Mutations in a minibinder against a Turicimonas DUF6429 protein

A phenylalanine flanked by a leucine and two prolines marks a loop on the target, a DUF6429 domain-containing protein from Turicimonas. A 73-residue minibinder is modelled against this loop and the neighbouring strands. All structures and changes in binding described here come from computation, not experiment.

Target sequence: MNLNETAKETLVENLTLVLLYLTSRCEELPVTHEKIYSTWKSYDWNAMDKLIENGCLFPPKCRRTHTRYLTDEGVKKARELLEELHLTAK

Starting binder: GPNMNDEELVRIRIIIDPDAPGYILAEFLQFFKRNNFEHEEISKNEITATVPRAVFRFLKKLSEDIQFSVEEI

Backbone model:
Amino acid sequence: MNLNETAKETLVENLTLVLLYLTSRCEELPVTHEKIYSTWKSYDWNAMDKLIENGCLFPPKCRRTHTRYLTDEGVKKARELLEELHLTAK
Amino acid sequence: GPNMNDEELVRIRIIIDPDAPGYILAEFLQFFKRNNFEHEEISKNEITATVPRAVFRFLKKLSEDIQFSVEEI
């Protein structure tokens, strides 16, 4: 199977999102009980930048910010990708 | 111990950094809407809202890592 550069970039972005989700820390907001997903992991910088651009990760406050937060859309997409890959987190 | 004023409603102002992506505004508006928090979109970079103090505290924590600021008004 031959992947063109765009297909490889898309795959890296999607796998990066799944990794961010799988390694995230889940916190529950008091009162609303909403789940918030954060991570300290850093992966391929181009993939991370694309996830921010596409609205799957919130943009960091500054260059030195290590904590990343998944958006609601990022979480939703990560779960959909896991279902497509037939993978489950333990 | 538990914070006895977690449910106290406070009025807040959120300022989104001018170079931040536009979806940050949408994320805030969706959050306020689904939780039935009173809010107003002042501009593409400014929202006022009325939220429980626990929610304000959480947003203040997030503002350390995300391109926005929040203050009680």
């Amino acid at each position: 199977m031959n992947l063109n550069e765009t297909a490889k970039e898309t795959l890296v972005e999607n796998l990066t999102l799944v990794l961010l989700y799988l390694t995230s820390r889940c916190e529950e907001l008091p009162v609303t009980h909403e789940k918030i997903y954060s991570t300290w992991k850093s992966y391929d910088w181009n993939a991370m930048d694309k996830l921010i651009e596409n609205g799957c990760l919130f943009p960091p406050k500054c260059r030195r910010t290590h904590t990343r937060y998944l958006t609601d859309e990022g979480v939703k997409k990560a779960r959909e990708l896991l279902e497509e890959l037939h993978l489950t987190a333990k | 111990g538990p914070n006895m004023n977690d449910e106290e409603l406070v009025r807040i102002r959120i300022i989104i950094d001018p170079d931040a992506p536009g979806y940050i505004l949408a994320e805030f508006l969706q959050f306020f809407k689904r939780n039935n928090f009173e809010h107003e979109e002042i501009s593409k970079n400014e929202i006022t809202a009325t939220v429980p103090r626990a929610v304000f505290r959480f947003l203040k924590k997030l503002s350390e890592d995300i391109q926005f600021s929040v203050e009680e008004i």

Mutations always refer to the binder. Each candidate is made from, and compared with, the current lead, initially the starting binder.

Candidate 1. Leu62Glu sends computed binding sharply down. Leu62, in the binder's second helix, rests against target Tyr69, whereas the mutant yields no reliable bound structure. The likely cause is a charge placed where a hydrophobic side chain meets an aromatic ring.

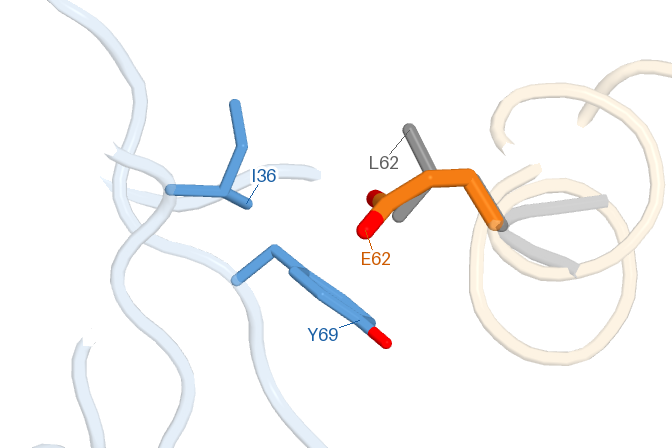
Leu62Glu overlaid on the earlier pose near target Ile36 and Tyr69, with the old side chain gray, the new one orange and target residues blue. The close-ups each come from a single predicted structure, whose polar contacts are dashed; the text counts only contacts that most of the models share.

Candidate 2. With Ile66Phe, computed binding falls steeply. This loop position still touches target Phe58 and Tyr69 and keeps its backbone hydrogen bond to target Lys61. Elsewhere, despite some new contacts, binder Pro21 leaves target Pro59 and binder Tyr23 leaves target Ile52, suggesting that the bulkier ring shifts the interface.

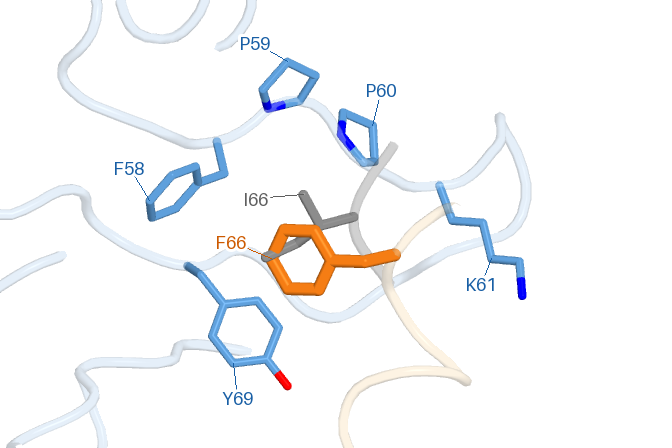
Ile66Phe with target Phe58, Pro59, Pro60, Lys61 and Tyr69.

Candidate 3. Phe68Trp leaves computed binding about the same. This strand residue keeps its backbone hydrogen bond to target Lys61, and the larger ring reaches target Phe58. Binder Tyr23 loses contact with target Pro59, which may offset the gain.

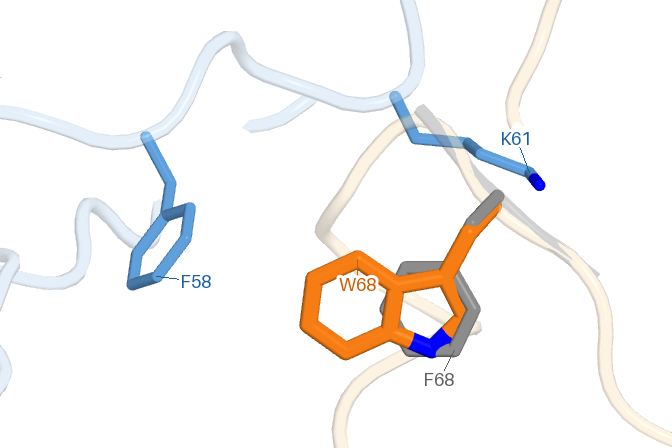
Phe68Trp with target Phe58 and Lys61.

Candidate 4. Phe37Tyr and Leu62Ile together make little difference to computed binding. In its loop, Tyr37 meets target Thr32 as phenylalanine does, and Ile62 still meets target Tyr69. Both conservative mutations preserve the existing packing, and the starting binder remains the current lead.

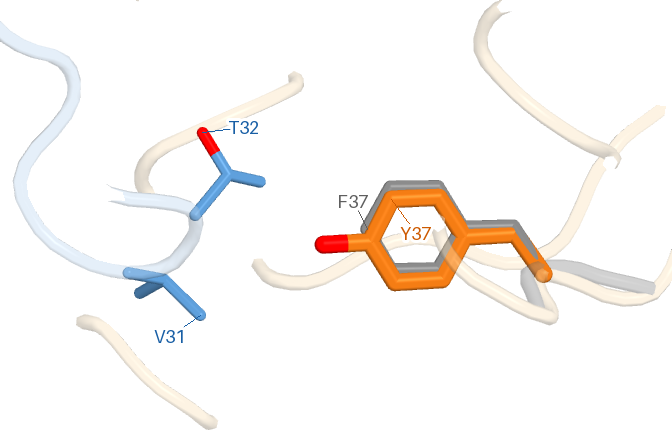
Phe37Tyr with target Val31 and Thr32.

Candidate 5. Computed binding goes up with Val55Leu, which becomes the current lead. In the second helix, valine grazes target Leu29, Pro30 and Thr32, and leucine only grazes Leu29, Pro30 and Val31. The benefit may be indirect: binder Asp17 gains a salt bridge to target Lys61, and binder Tyr23 and Phe31 reach target Thr71 and Thr32, respectively, although binder Gln67 loses its packing against target Lys61.

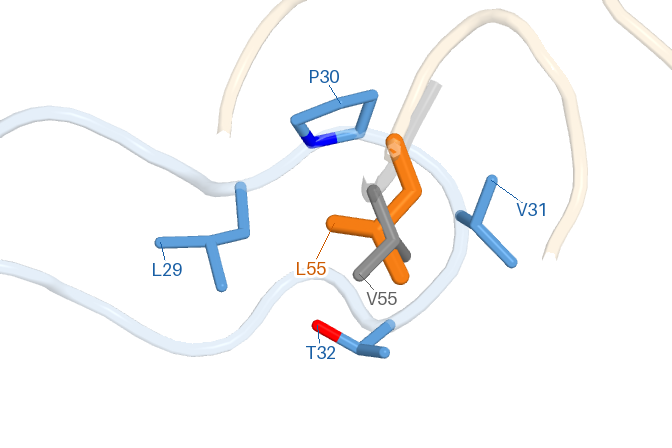
Val55Leu with target Leu29, Pro30, Val31 and Thr32.

Candidate 6. Asp17Leu with Tyr23Ser holds computed binding roughly level. Loop residue 17 gives up its salt bridge to target Lys61. Tyr23, in the first helix, hydrogen-bonds to the backbone of target Ile52 and Leu57 and lies against Gly55, Phe58, Pro59 and Thr71, while serine merely brushes Ile52 and Gly55. A new backbone hydrogen bond between binder Gln67 and target Pro59 may partly compensate.

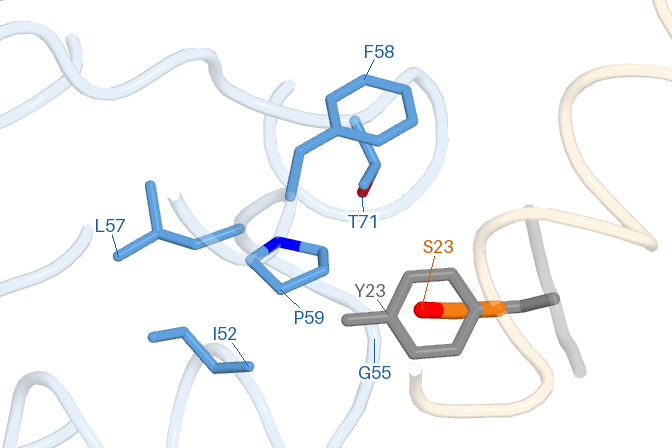
Tyr23Ser with target Ile52, Gly55, Leu57, Phe58, Pro59 and Thr71.

Candidate 7. Tyr23Val plus Leu62Val has little effect on computed binding. Val23 retains only target Gly55 and Thr71. Val62 keeps target Tyr69 but loses Ile36, which leucine reaches in the current lead. The Asp17 salt bridge also disappears, so these contacts appear dispensable.

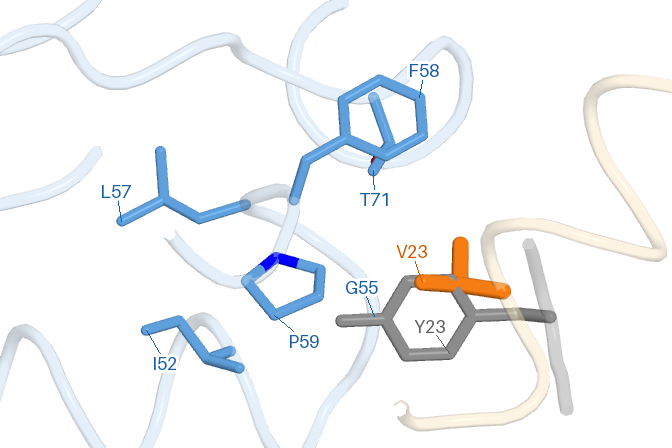
Tyr23Val with target Ile52, Gly55, Leu57, Phe58, Pro59 and Thr71.

Candidate 8. Computed binding is essentially unchanged by Asp17Glu and Tyr23Gln. Glu17 preserves the salt bridge to target Lys61. Gln23 touches target Gly55 and Thr71 without the tyrosine's hydrogen bonds, while binder Gln67 gains one to the backbone of target Pro60. Position 23 seems to accept varied uncharged side chains.

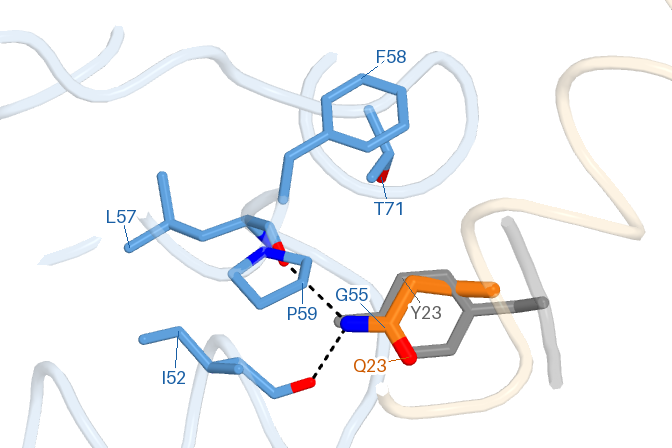
Tyr23Gln with target Ile52, Gly55, Leu57, Phe58, Pro59 and Thr71.

Candidate 9. Leu55Phe brings computed binding down. The ring skims target Leu29 and Pro30 and loses leucine's light contact with Val31. So small a change hardly explains the result, though a rigid ring may fit this position less well than leucine.

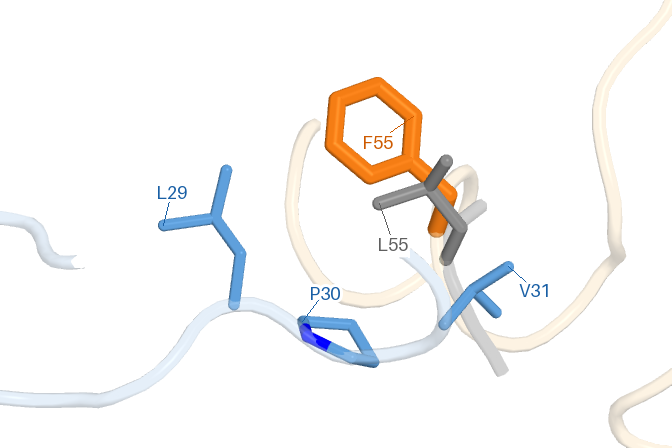
Leu55Phe with target Leu29, Pro30 and Val31.

Candidate 10. When Glu27Asp is paired with Leu55Asp, computed binding goes down. Asp27, in the first helix, still meets target Phe58 and avoids glutamate's close approach to the like-charged target Asp72. Asp55 puts a charge near hydrophobic target Leu29 and Val31, and binder Phe31, Phe58 and Leu62 each lose a contact. That charge is a plausible cause, but neither mutation is isolated.

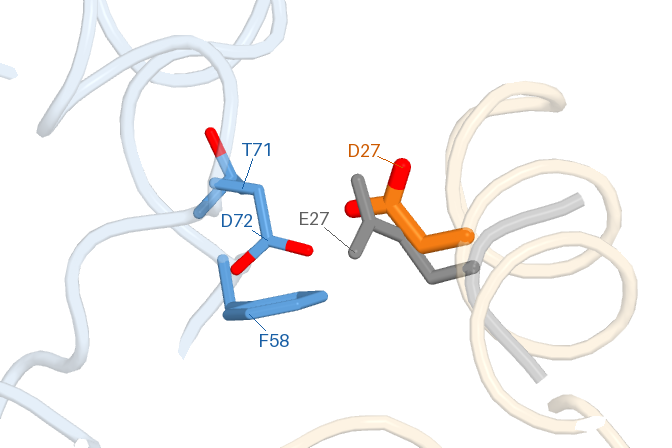
Glu27Asp with target Phe58, Thr71 and Asp72.

Candidate 11. Arg34His with Ala54His produces a large drop in computed binding. Arg34, in the first helix, forms salt bridges to target Glu34 and Asp72; the shorter, mostly neutral histidine offers only a hydrogen bond to Glu34. His54, in the second helix, meets target Pro30 as alanine does, but with more bulk. Lost charge pairing, crowding or both could be responsible.

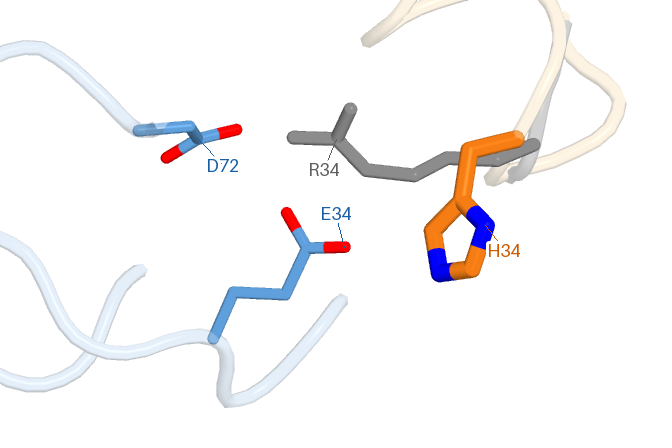
Arg34His with target Glu34 and Asp72.

Candidate 12. Glu27Tyr and Glu64His raise computed binding, and both enter the current lead. Tyr27 keeps the contact with target Phe58, now ring against ring, and removes a negative charge near target Asp72. In the second helix, Glu64 grazes target Lys61 and Thr65, and His64 only Lys61. Binder Gln67 also gains a backbone hydrogen bond to target Pro59. The chemistry at position 27 is an appealing explanation, but the mutations cannot be credited separately.

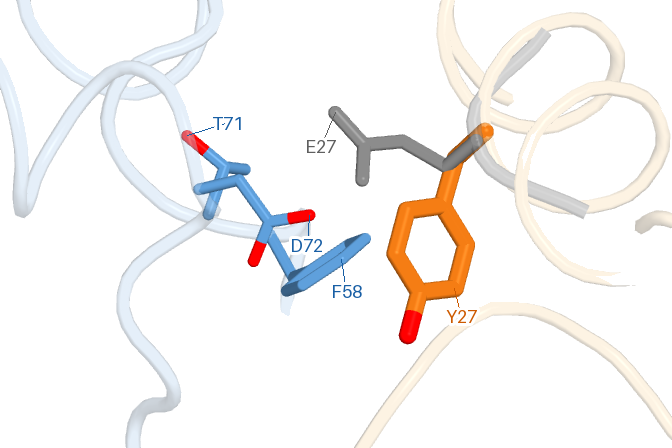
Glu27Tyr with target Phe58, Thr71 and Asp72.

Candidate 13. Computed binding rises with Glu7Arg and Ile24Val, and the pair is carried forward. Loop residue 7 has no persistent target contact in either form. Val24, in the first helix, keeps target Pro59 but loses Phe58. Binder Tyr23 regains target Thr71, and binder Gln67 hydrogen-bonds to the backbone of target Pro60. Closer seating or a more positive overall charge might help, but the contacts do not settle the cause.

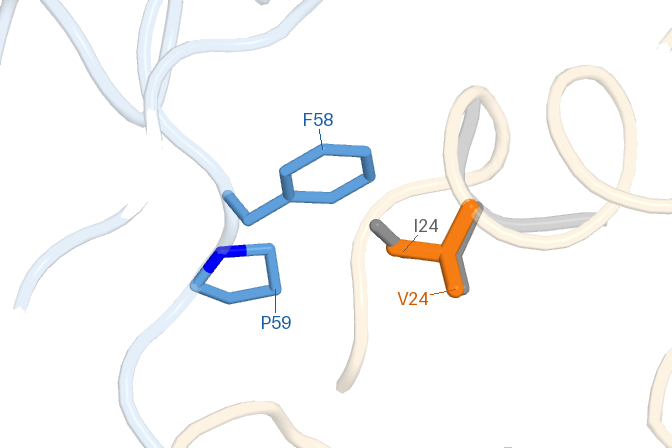
Ile24Val with target Phe58 and Pro59.

Candidate 14. Phe58Tyr barely moves computed binding. This second-helix ring stays against target Leu29, Pro30 and Ile36, and the tyrosine adds a hydrogen bond to target Glu27. That bond may only repay the cost of taking the polar groups out of water.

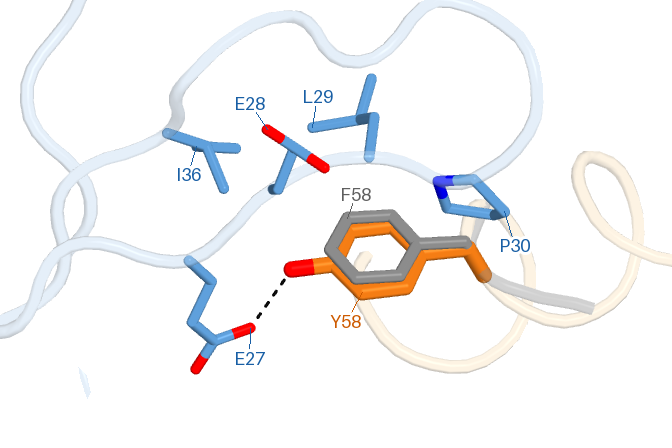
Phe58Tyr with target Glu27, Glu28, Leu29, Pro30 and Ile36.

Candidate 15. After Phe31Leu, computed binding stays about level. Phe31, in the first helix, spans target Leu29, Thr32 and Glu34, whereas leucine reaches only Leu29. Salt bridges to target Lys61 and Asp72 are lost, but binder Leu55 now packs against target Leu29. Keeping Leu29 covered may be sufficient.

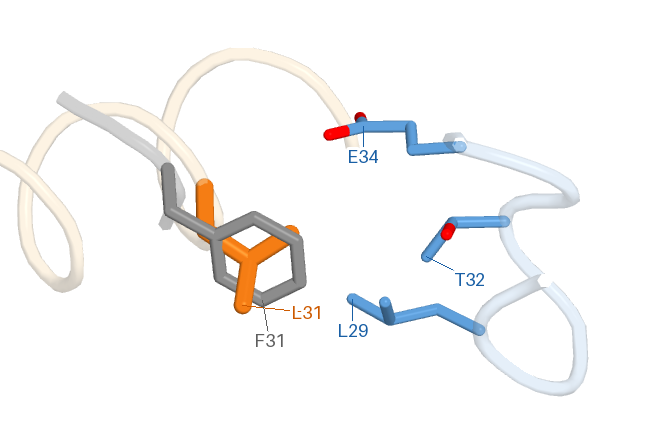
Phe31Leu with target Leu29, Thr32 and Glu34.

Candidate 16. Tyr27Leu combined with Phe31Val lowers computed binding. Leu27 keeps target Phe58 and adds Thr71, but the short Val31 loses all sustained contact with the target. Since leucine at 31 is tolerated, uncovering target Leu29 is a reasonable suspect, although losing the ring at 27 may also contribute.

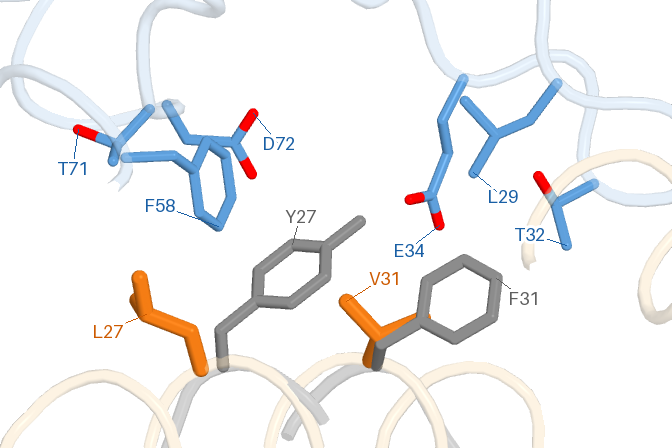
Tyr27Leu and Phe31Val with target Leu29, Thr32, Glu34, Phe58, Thr71 and Asp72.

Candidate 17. Asp17Glu with Tyr23Lys takes computed binding down. Glu17 again pairs with target Lys61, while Lys23 loses the tyrosine's hydrogen bonds and touches only target Gly55. Asp17Glu is tolerated in candidate 8, on an earlier lead, which points tentatively to lysine. Because serine also sheds these contacts without penalty, charge is a likelier cause than lost packing.

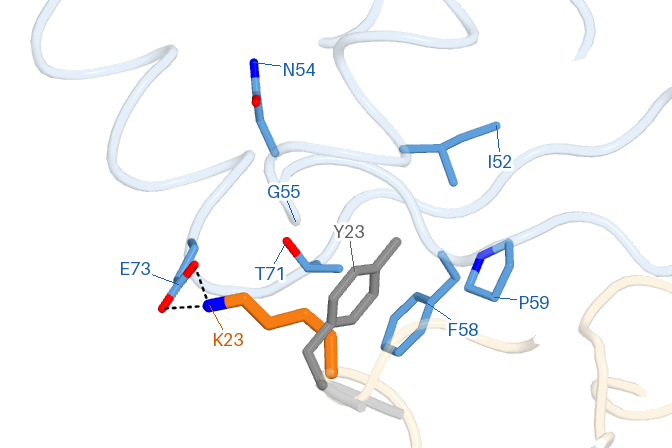
Tyr23Lys with target Ile52, Gly55, Phe58, Pro59 and Thr71.

Candidate 18. No clear change in computed binding follows Tyr23Trp and Arg34Lys. Trp23 keeps the hydrogen bond to the backbone of target Ile52, loses that to Leu57, and covers much the same surface. Lys34 retains the salt bridge to target Glu34 but not Asp72, suggesting that one such pairing can suffice.

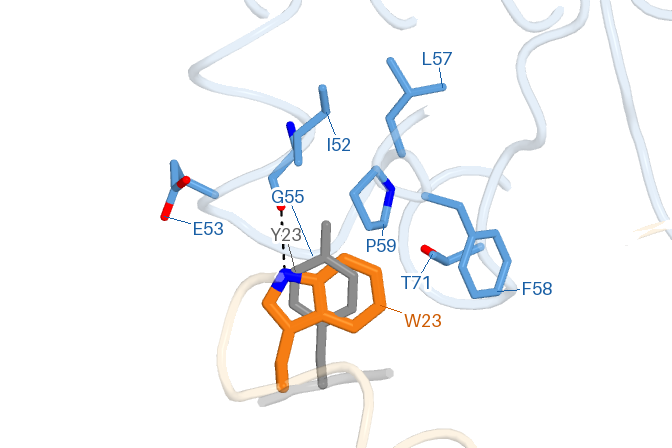
Tyr23Trp with target Ile52, Gly55, Leu57, Phe58, Pro59 and Thr71.

Candidate 19. Leu62Ile on its own leaves computed binding much as it is. Isoleucine keeps target Tyr69 and loses Ile36. With valine also tolerated and glutamate not, hydrophobic character appears to matter more here than exact shape.

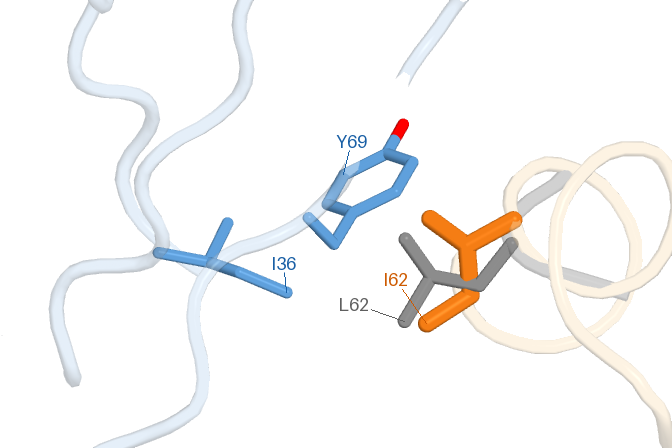
Leu62Ile with target Ile36 and Tyr69.

The best design overall is candidate 13, which carries Glu7Arg, Ile24Val, Glu27Tyr, Val55Leu and Glu64His. Its computed binding is far above that of the starting binder, and its interface is predicted with confidence.

Final binder: GPNMNDRELVRIRIIIDPDAPGYVLAYFLQFFKRNNFEHEEISKNEITATVPRALFRFLKKLSHDIQFSVEEI

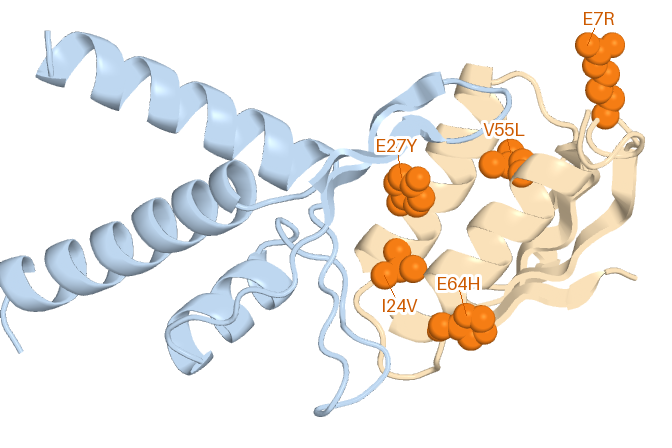
The final complex, with the target pale blue, the binder pale orange and side chains that differ from the start shown as orange spheres.

Against this target, the predictions favor hydrophobic cover for two patches. Around target Leu29, Pro30 and Ile36, that means phenylalanine or leucine at binder position 31, phenylalanine or tyrosine at 58, and leucine at 55. Around target Phe58, Pro59 and Tyr69, it means an aliphatic residue at binder position 62 and isoleucine at 66, with Val24 and Tyr27 supported only as members of paired mutations. The favored models also hold arginine or lysine at binder position 34 opposite target Glu34, and backbone hydrogen bonds from binder residues 65, 67 and 68 to target Pro59 and Lys61. Position 23, despite its many contacts, accepts uncharged side chains of very different sizes.

The predictions disfavor glutamate at binder position 62 and phenylalanine at 55 or 66. Less certainly, because each comes with a second mutation, they disfavor lysine at 23, aspartate at 27 or 55, leucine at 27, valine at 31, and histidine at 34 or 54.